# Side-chain replacements in a minibinder against a Streptomyces nuclear transport factor 2 family protein

Target sequence: MEEDGRSAPPEWVIEFFREIDTLEFGPGFASFTDETEMHCGAGLVLGVEAIKAAFAQFAGPLETSHKVIEYWDHGRVKFLRGEAVMSMTNRPGAVVTMPFMHLYTMSDSDATKVRTIRVTAGPLQLENFVDNVATALAAVC

Starting binder sequence: MSLPTLIEKLQRINNLLYALGNEDAASVIFAAIEAIASGETEPIEVEIETPDGKIFTLTISADEDDEELEEELEELIEYLEELMQ

Computed backbone of the complex, before any changes:
């Protein structure tokens, strides 16, 4: 591959994960619009406000710390992989580390806006995610 | 097909496999995505057994001219989507 597209993650990506970790949504979601589609597990979430609500539902009972390991910018398509350290807020000290991947496609009409995001979490299905994390934590303890 | 398109199709397959409860096959696809995205140049051979026992054998590579791979990935996606119904 003459050019592999690898780069440091842009600031909006860094802010996006920080805001998911704190559930204090702000400029990290400025690239998302009411037309943005999030594909997660078998589900589809439409629009930035629904996407924020979905992350709040996924992560509400969790403490999370997302780290982007590699980021690839292929223009209209961007790919990342990372690791999330997660625990239940009511069970300090026990953590799991989960690999994750996001694929972003940018809007044809505005390359600064996300048209789609596809979310893949390692061995955990996004449906019933909190229960799956709790099960994984029980297995490692 | 382009590298981003390859990754997108593999992510669709990975998501469908997890939704069908086929975690072993899903983990194999996840590892293939990670290798391709990290710049692996050698073809990756993958065998997927669906919950109903059908076996798909794929040779995954970043070769943009591999039209057979694109067709095979679309066939697998369609098959898995039918199983979801």
């Amino acid at each position: 591959m003459e050019e592999d597209g690898r780069s440091a993650p842009p600031e909006w990506v860094i802010e996006f994960f920080r805001e998911i970790d704190t559930l204090e949504f702000g400029p990290g979601f400025a690239s998302f619009t009411d037309e943005t589609e999030m594909h997660c597990g078998a589900g589809l979430v439409l629009g930035v406000e629904a996407i924020k609500a979905a992350f709040a539902q996924f992560a509400g009972p969790l403490e999370t710390s997302h780290k982007v390991i590699e980021y690839w910018d292929h223009g209209r398509v961007k790919f990342l992989r990372g690791e999330a350290v997660m625990s239940m807020t009511n069970r300090p000290g026990a953590v799991v580390t989960m690999p994750f991947m996001h694929l972003y496609t940018m809007s044809d009409s505005d390359a600064t806006k996300v048209r789609t995001i596809r979310v893949t979490a390692g061995p955990l299905q996004l449906e019933n995610f909190v229960d799956n994390v709790a099960t994984a934590l029980a297995a490692v303890c | 097909m382009s590298l981003p398109t390859l990754i997108e199709k593999l992510q669709r397959i990975n998501n469908l496999l997890y939704a069908l409860g086929n975690e072993d096959a899903a983990s194999v696809i996840f590892a293939a995505i990670e290798a391709i995205a990290s710049g692996e140049t050698e073809p990756i051979e993958v065998e997927i057994e669906t919950p109903d026992g059908k076996i798909f054998t794929l040779t995954i590579s970043a070769d943009e001219d591999d039209e057979e791979l694109e067709e095979e990935l679309e066939e697998l996606i369609e098959y898995l989507e039918e199983l979801m119904q």

Every structure and binding outcome described here is computed rather than measured.

## Design 1: N15→S

Under N15→S, the interface with the target is predicted to become weaker. In the starting design, which serves as the template, N15 on the binder's first helix forms a hydrogen bond with target T120. Serine is also polar but shorter, and may not span the gap. The variant cannot be placed reliably on the target, so its own contacts are unknown.

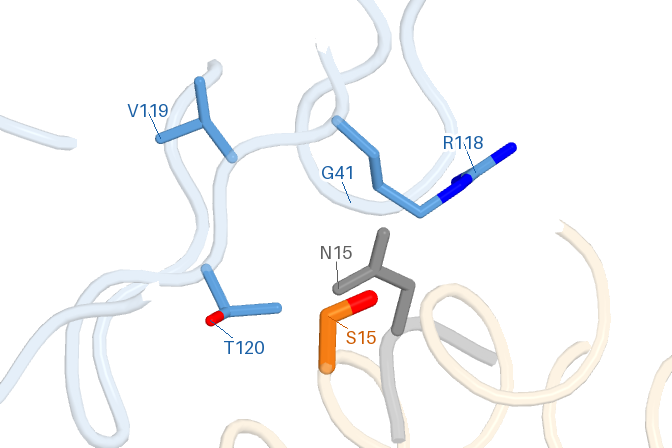
N15→S near target G41, R118, V119 and T120, with the old side chain gray, the new one orange and target residues blue. Dashes in these pictures mark polar contacts in a single prediction; the text goes by what most predictions agree on, which may be fewer bonds.

## Design 2: I7→T

If I7→T is made, the binder is expected to bind the target less well. Binder I7, also on the first helix, rests against the ring of target F79. Threonine keeps the branched shape but is smaller and carries a hydroxyl, probably a poor exchange beside a nonpolar surface. No dependable binding arrangement emerges.

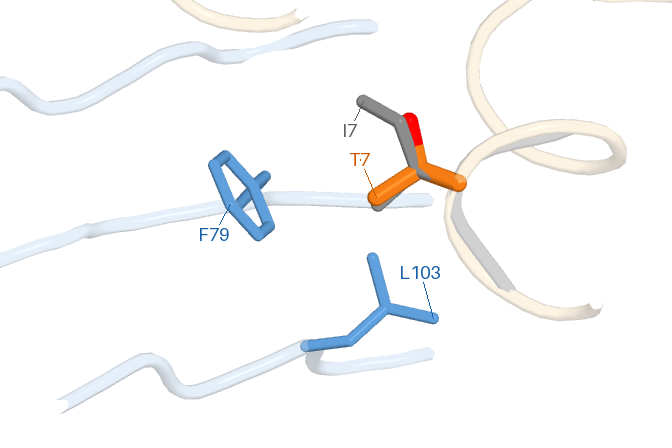
I7→T beside target F79 and L103, with the variant overlaid on the template's pose.

## Design 3: I7→P

The change is I7→P, and the modelled hold on the target is looser. Proline offers target F79 less reach than isoleucine and lacks the backbone NH that helical hydrogen bonding requires. Either could matter, but the complex is too uncertain to distinguish them.

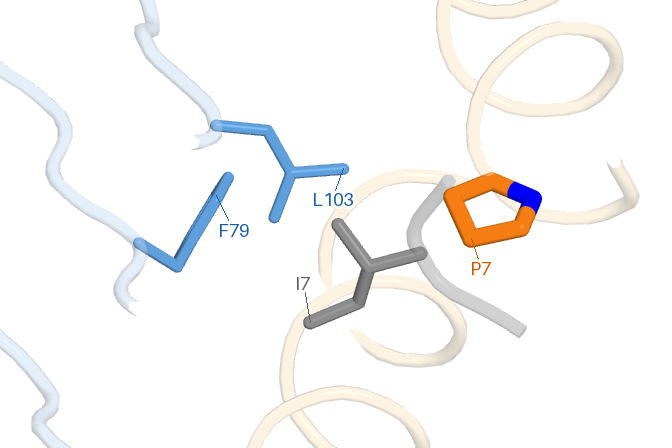
I7→P beside target F79 and L103.

## Design 4: F30→D

The predicted affinity conferred by F30→D trails that of the template. F30, on the binder's second helix, lies across target P99, F100, M101, T120 and G122. Aspartate would put a small charged group on this largely nonpolar patch, where shedding water is costly. That may be why the variant finds no convincing position.

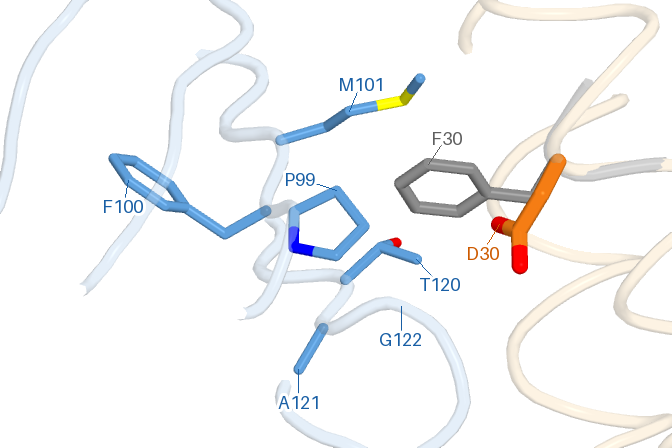
F30→D near target P99 to M101 and T120 to G122, with the variant overlaid on the template's pose.

## Design 5: I7→K

I7→K seems to diminish predicted affinity, and again the binder's placement is unresolved. Lysine has a hydrocarbon stem, but it is flexible and ends in a charge. Taken with threonine and proline, the result suggests that target F79 prefers a firm, nonpolar neighbor compatible with a helix.

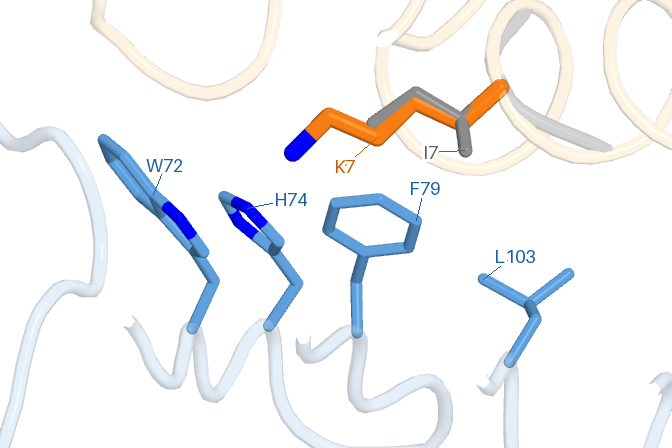
I7→K near target W72, H74, F79 and L103, with the variant overlaid on the template's pose.

## Design 6: E8→K

Under E8→K, computed affinity for the target goes down. Binder E8 touches target L103 and forms a salt bridge with target R118. Lysine would bring a positive charge toward that arginine, which already has binder R12 nearby. Repulsion is a plausible cause, although there is no trustworthy complex to confirm it.

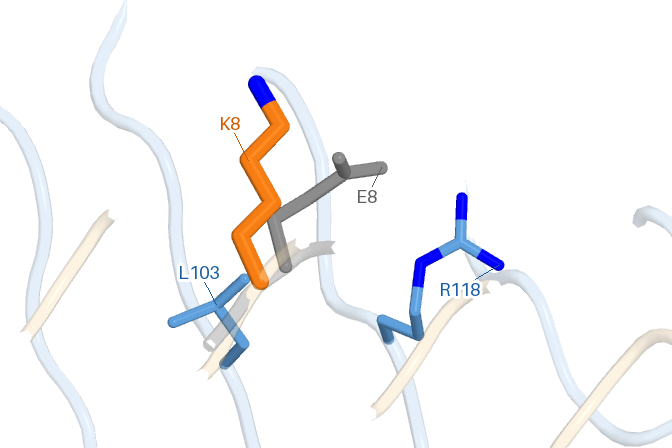
E8→K beside target L103 and R118.

## Design 7: F30→M

Under F30→M, the modelled interface becomes weaker, with no well-defined docking position. Methionine preserves nonpolar character but trades a flat, rigid ring for a flexible chain. Hydrophobicity alone apparently does not satisfy the patch around target P99 and M101.

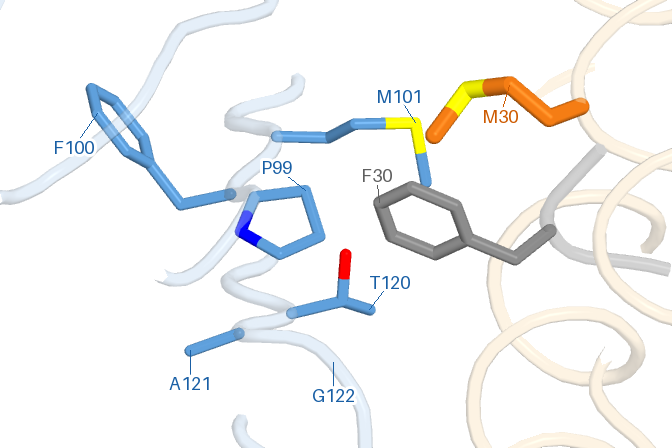
F30→M near target P99 to M101 and T120 to G122.

## Design 8: N15→W

If N15→W is made, the binder is predicted to bind worse. Tryptophan replaces the compact amide that bonds to target T120 with a bulky ring system, and the binding geometry becomes uncertain. Since serine also fares poorly, the site may need both the length and the polar groups of asparagine.

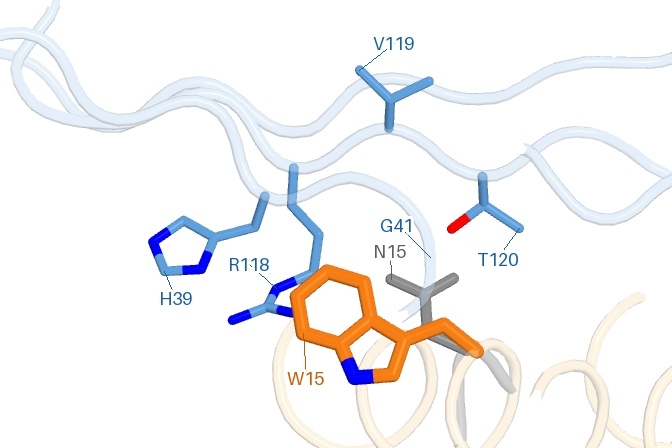
N15→W near target H39, G41 and R118 to T120, with the variant overlaid on the template's pose.

## Design 9: S38→D

With S38→D, the expected hold on the target is looser. S38, on the binder's second helix, only grazes target R6, E70, W72 and R81. An aspartate could be attracted by the arginines or repelled by the glutamate, and with no reliable model of the complex, the contacts do not explain the result. The starting design remains the template.

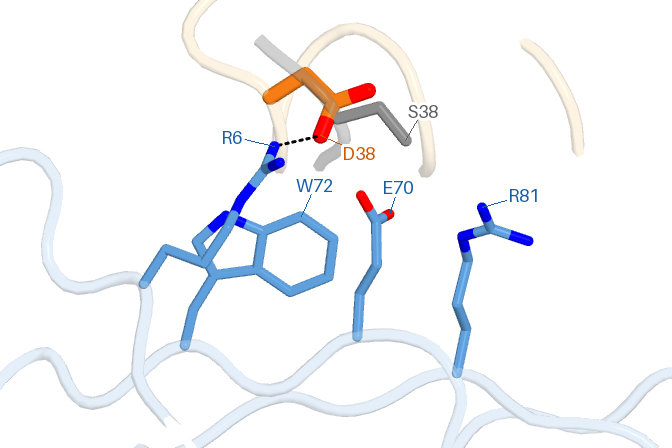
S38→D near target R6, E70, W72 and R81.

## Design 10: A37→F

The predicted affinity conferred by A37→F far exceeds that of the template. Alanine at this position on the binder's second helix reaches only target F79. Phenylalanine extends across target W72, F79, L80, R81 and M101, apparently filling space that a methyl group leaves open among aromatic rings and long side chains.

Elsewhere, binder P4 meets target F79, binder F30 reaches target A121, and binder N15 bonds to target R118. Binder Y18 leaves target P123, and the salt bridges from binder E8 to target R118 and binder E34 to target R81 disappear. The added burial seems to outweigh these losses, and this design becomes the template.

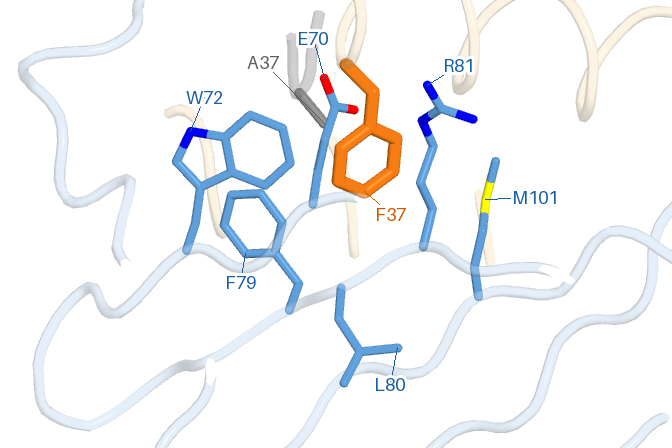
A37→F among target E70, W72, F79, L80, R81 and M101.

## Design 11: Q11→M

Q11→M seems to enhance predicted affinity greatly. Glutamine, on the binder's first helix, lies against target R118 and T120 and hydrogen-bonds to the latter. Methionine gives up that bond and settles against target M101, H102, L103 and R118, where a nonpolar chain is probably easier to bury than an amide.

Target T120 finds a new hydrogen-bond partner in binder N14. Binder Y18 also returns to target P123 and bonds to the backbone of target G122. The replacement joins F37 in the template.

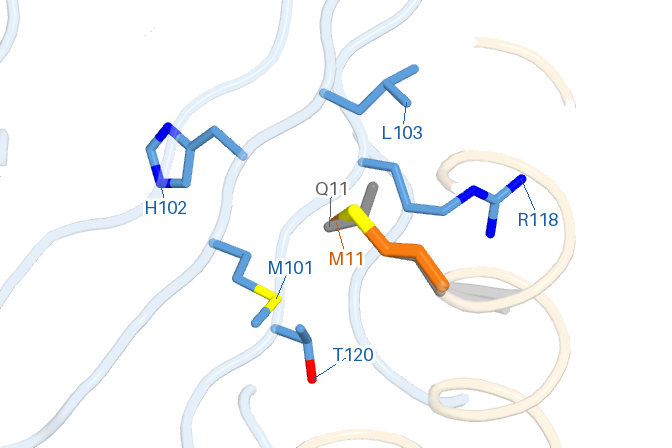
Q11→M among target M101, H102, L103, R118 and T120.

## Design 12: M11→F

Under M11→F, modelled affinity goes down. The ring keeps methionine's partners and adds target T120, but other contacts lapse: binder P4 with target F79, the close fit of binder N15 against target R118, and binder Y18 with target P123. A rigid ring here may displace the helix enough to disturb contacts on either side. M11 stays.

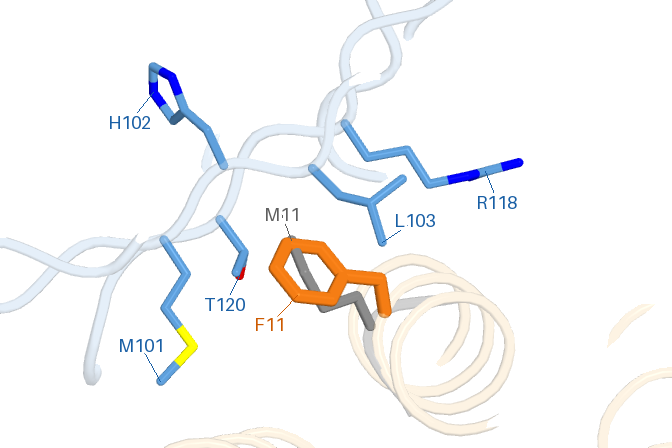
M11→F among target M101, H102, L103, R118 and T120.

## Design 13: N15→S

Under N15→S, now made alongside M11 and F37, the predicted interface becomes much weaker. In this template, binder N15 nestles against target G41 and R118 and hydrogen-bonds to R118 and the backbone of target V119. Serine makes only glancing contact with target T120.

Binder L3 also parts from target F79, and hydrogen bonds from binder N14 to target T120 and from binder Y18 to target Q125 are lost. Asparagine appears to hold the whole first helix in register, and it is retained.

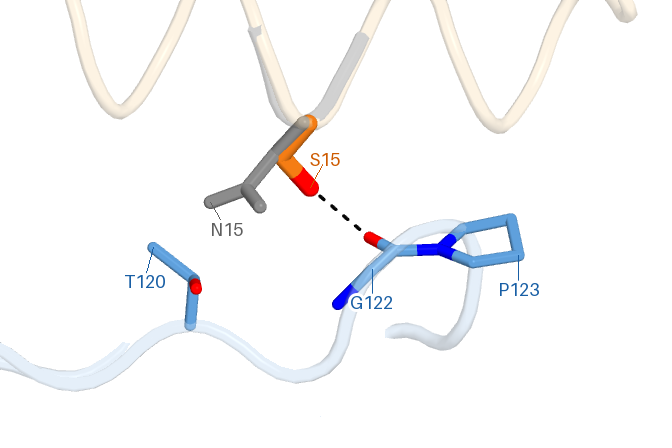
N15→S near target T120, G122 and P123, with the template binder overlaid on the new pose.

## Design 14: A19→G

If A19→G is made, the binder is expected to bind better. The alanine methyl on the binder's first helix presses against target loop residue A42, whereas glycine merely brushes target G41 and A42. M84 on the binder's third helix now reaches target A42, while binder P4 loses target F79.

Glycine usually costs a helix some stability, but removing the methyl may let this loop sit more comfortably against the binder. G19 is carried into the template.

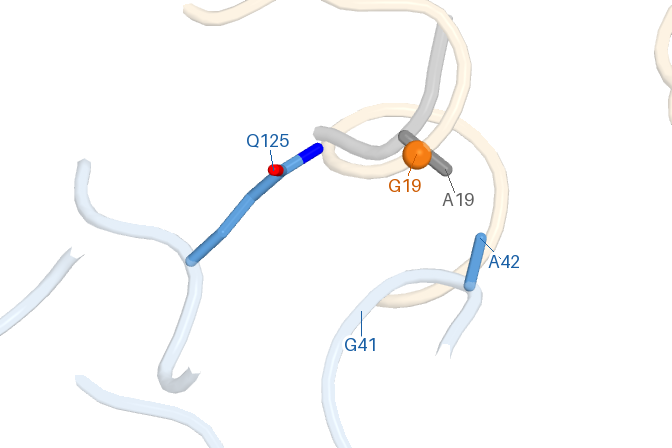
A19→G near target G41, A42 and Q125.

## Design 15: Y18→F

The change is Y18→F, and the computed hold on the target is looser. Binder Y18 now hydrogen-bonds to the backbone of target A121 and L124 and lies against target P123 and L124. Phenylalanine loses these interactions and only skims target G41, T120 and A121. The hydroxyl, the sole difference between the side chains, probably fastens the ring to this loop. Tyrosine is kept.

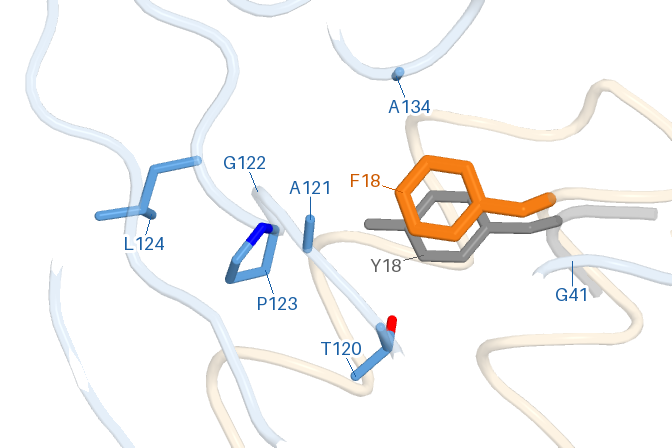
Y18→F near target G41, T120 to L124 and A134.

## Design 16: F30→L

The predicted affinity conferred by F30→L falls far below that of the template. Phenylalanine covers target P99 to M101 and T120 to A121, along with G122, while leucine retains only M101. Hydrogen bonds from binder N14 to target T120 and binder Y18 to target A121 also vanish.

New contacts of binder P4 with target F79 and binder M11 with target T120 do not compensate. Leucine seems too small to bridge these two stretches of the target.

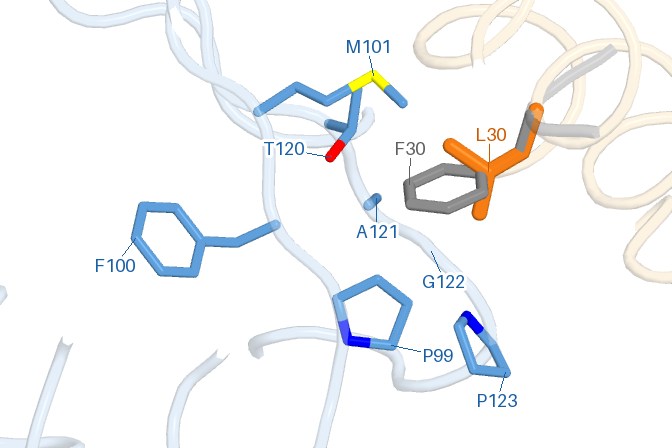
F30→L near target P99 to M101 and T120 to P123.

## Design 17: M11→L

M11→L seems to leave predicted affinity about the same. Leucine keeps target M101, L103 and R118, giving up only H102. Set beside glutamine and phenylalanine, this suggests that the site favors a medium-sized, nonpolar side chain without a ring, and has no special need for sulfur. The template keeps methionine.

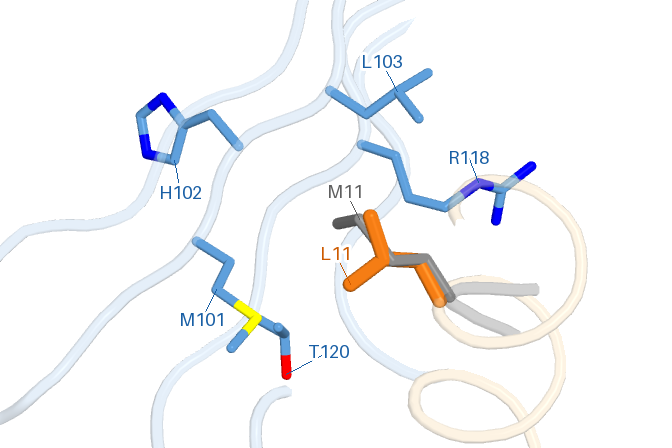
M11→L among target M101, H102, L103, R118 and T120.

## Design 18: I33→A

Under I33→A, expected affinity goes down. Both side chains touch target M101 from the binder's second helix, but alanine offers less surface, and binder I7 loses target L103. Binder P4 gains target F79, binder M11 gains target T120, and binder E34 recovers its salt bridge with target R81. The contacts alone do not settle the cause, though lost bulk in the nonpolar center is plausible. I33 stays.

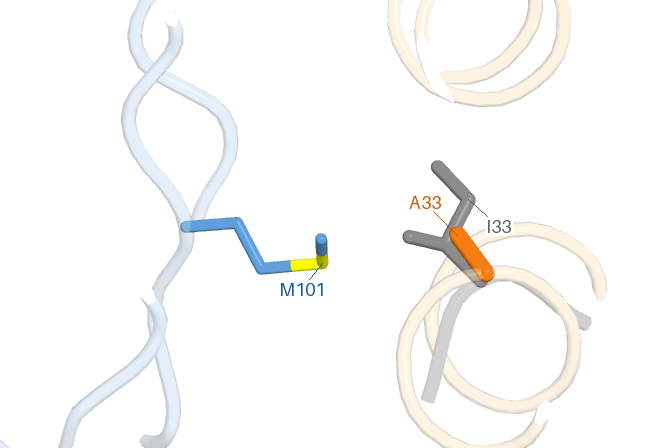
I33→A beside target M101.

## Design 19: F30→W

Under F30→W, the modelled interface becomes much weaker. Tryptophan touches the same target residues as phenylalanine, so the visible losses lie nearby. Binder N14 draws away from target T120, binder E34 leaves target M101, and binder Y18 loses its bond to the backbone of target A121. The larger ring may prop the surfaces apart. With smaller replacements also faring worse, the site appears closely matched to phenylalanine.

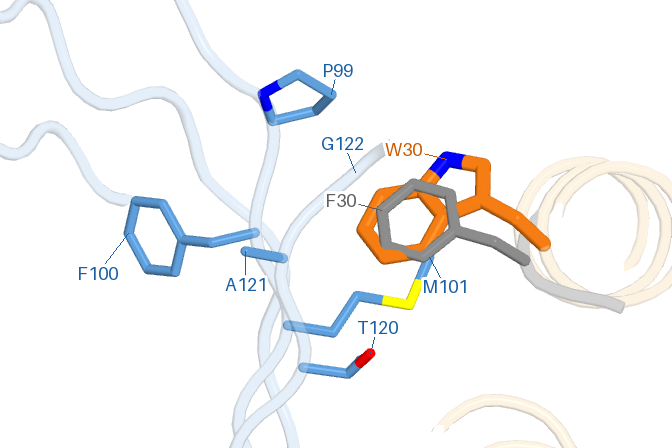
F30→W near target P99 to M101 and T120 to G122.

## The resulting binder

The best design overall is design 14, which carries Q11→M/A19→G/A37→F. Its interface is modelled with confidence, and it is predicted to bind far better than the starting design.

Final binder sequence: MSLPTLIEKLMRINNLLYGLGNEDAASVIFAAIEAIFSGETEPIEVEIETPDGKIFTLTISADEDDEELEEELEELIEYLEELMQ

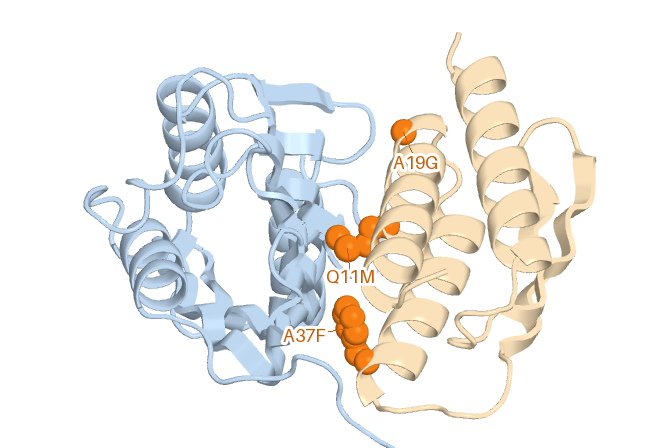
The whole final complex, with the target pale blue, the binder pale orange and side chains that differ from the start shown as orange spheres.

## What the target wants from a binder

The predictions favor a well-fitted nonpolar center, presented by the binder's first two helices to the target strands bearing F79, M101 and L103. Binder position 37 benefits from phenylalanine reaching toward target W72 and R81. Position 30 needs phenylalanine more than any alternative tried, and position 11 takes methionine or leucine. Isoleucines at binder positions 7 and 33 complete this surface.

Beside that center, the predictions favor precise hydrogen bonds. Binder N15 engages target R118 and the V119 backbone, and binder Y18 engages the backbone of target A121 and L124. Binder N14 bonds to target T120, although it is not tested by replacement. At binder position 19, facing target G41 and A42, glycine is preferred to alanine.

The models argue against shortening or enlarging binder residues 15 and 30, removing the Y18 hydroxyl, placing phenylalanine at 11 or trimming 33 to alanine. On the less certain evidence of the starting design, they also disfavor polar residues or proline at 7, lysine at 8 and aspartate at 38. Salt bridges appear less important than fit, since one of the largest predicted gains comes despite their loss.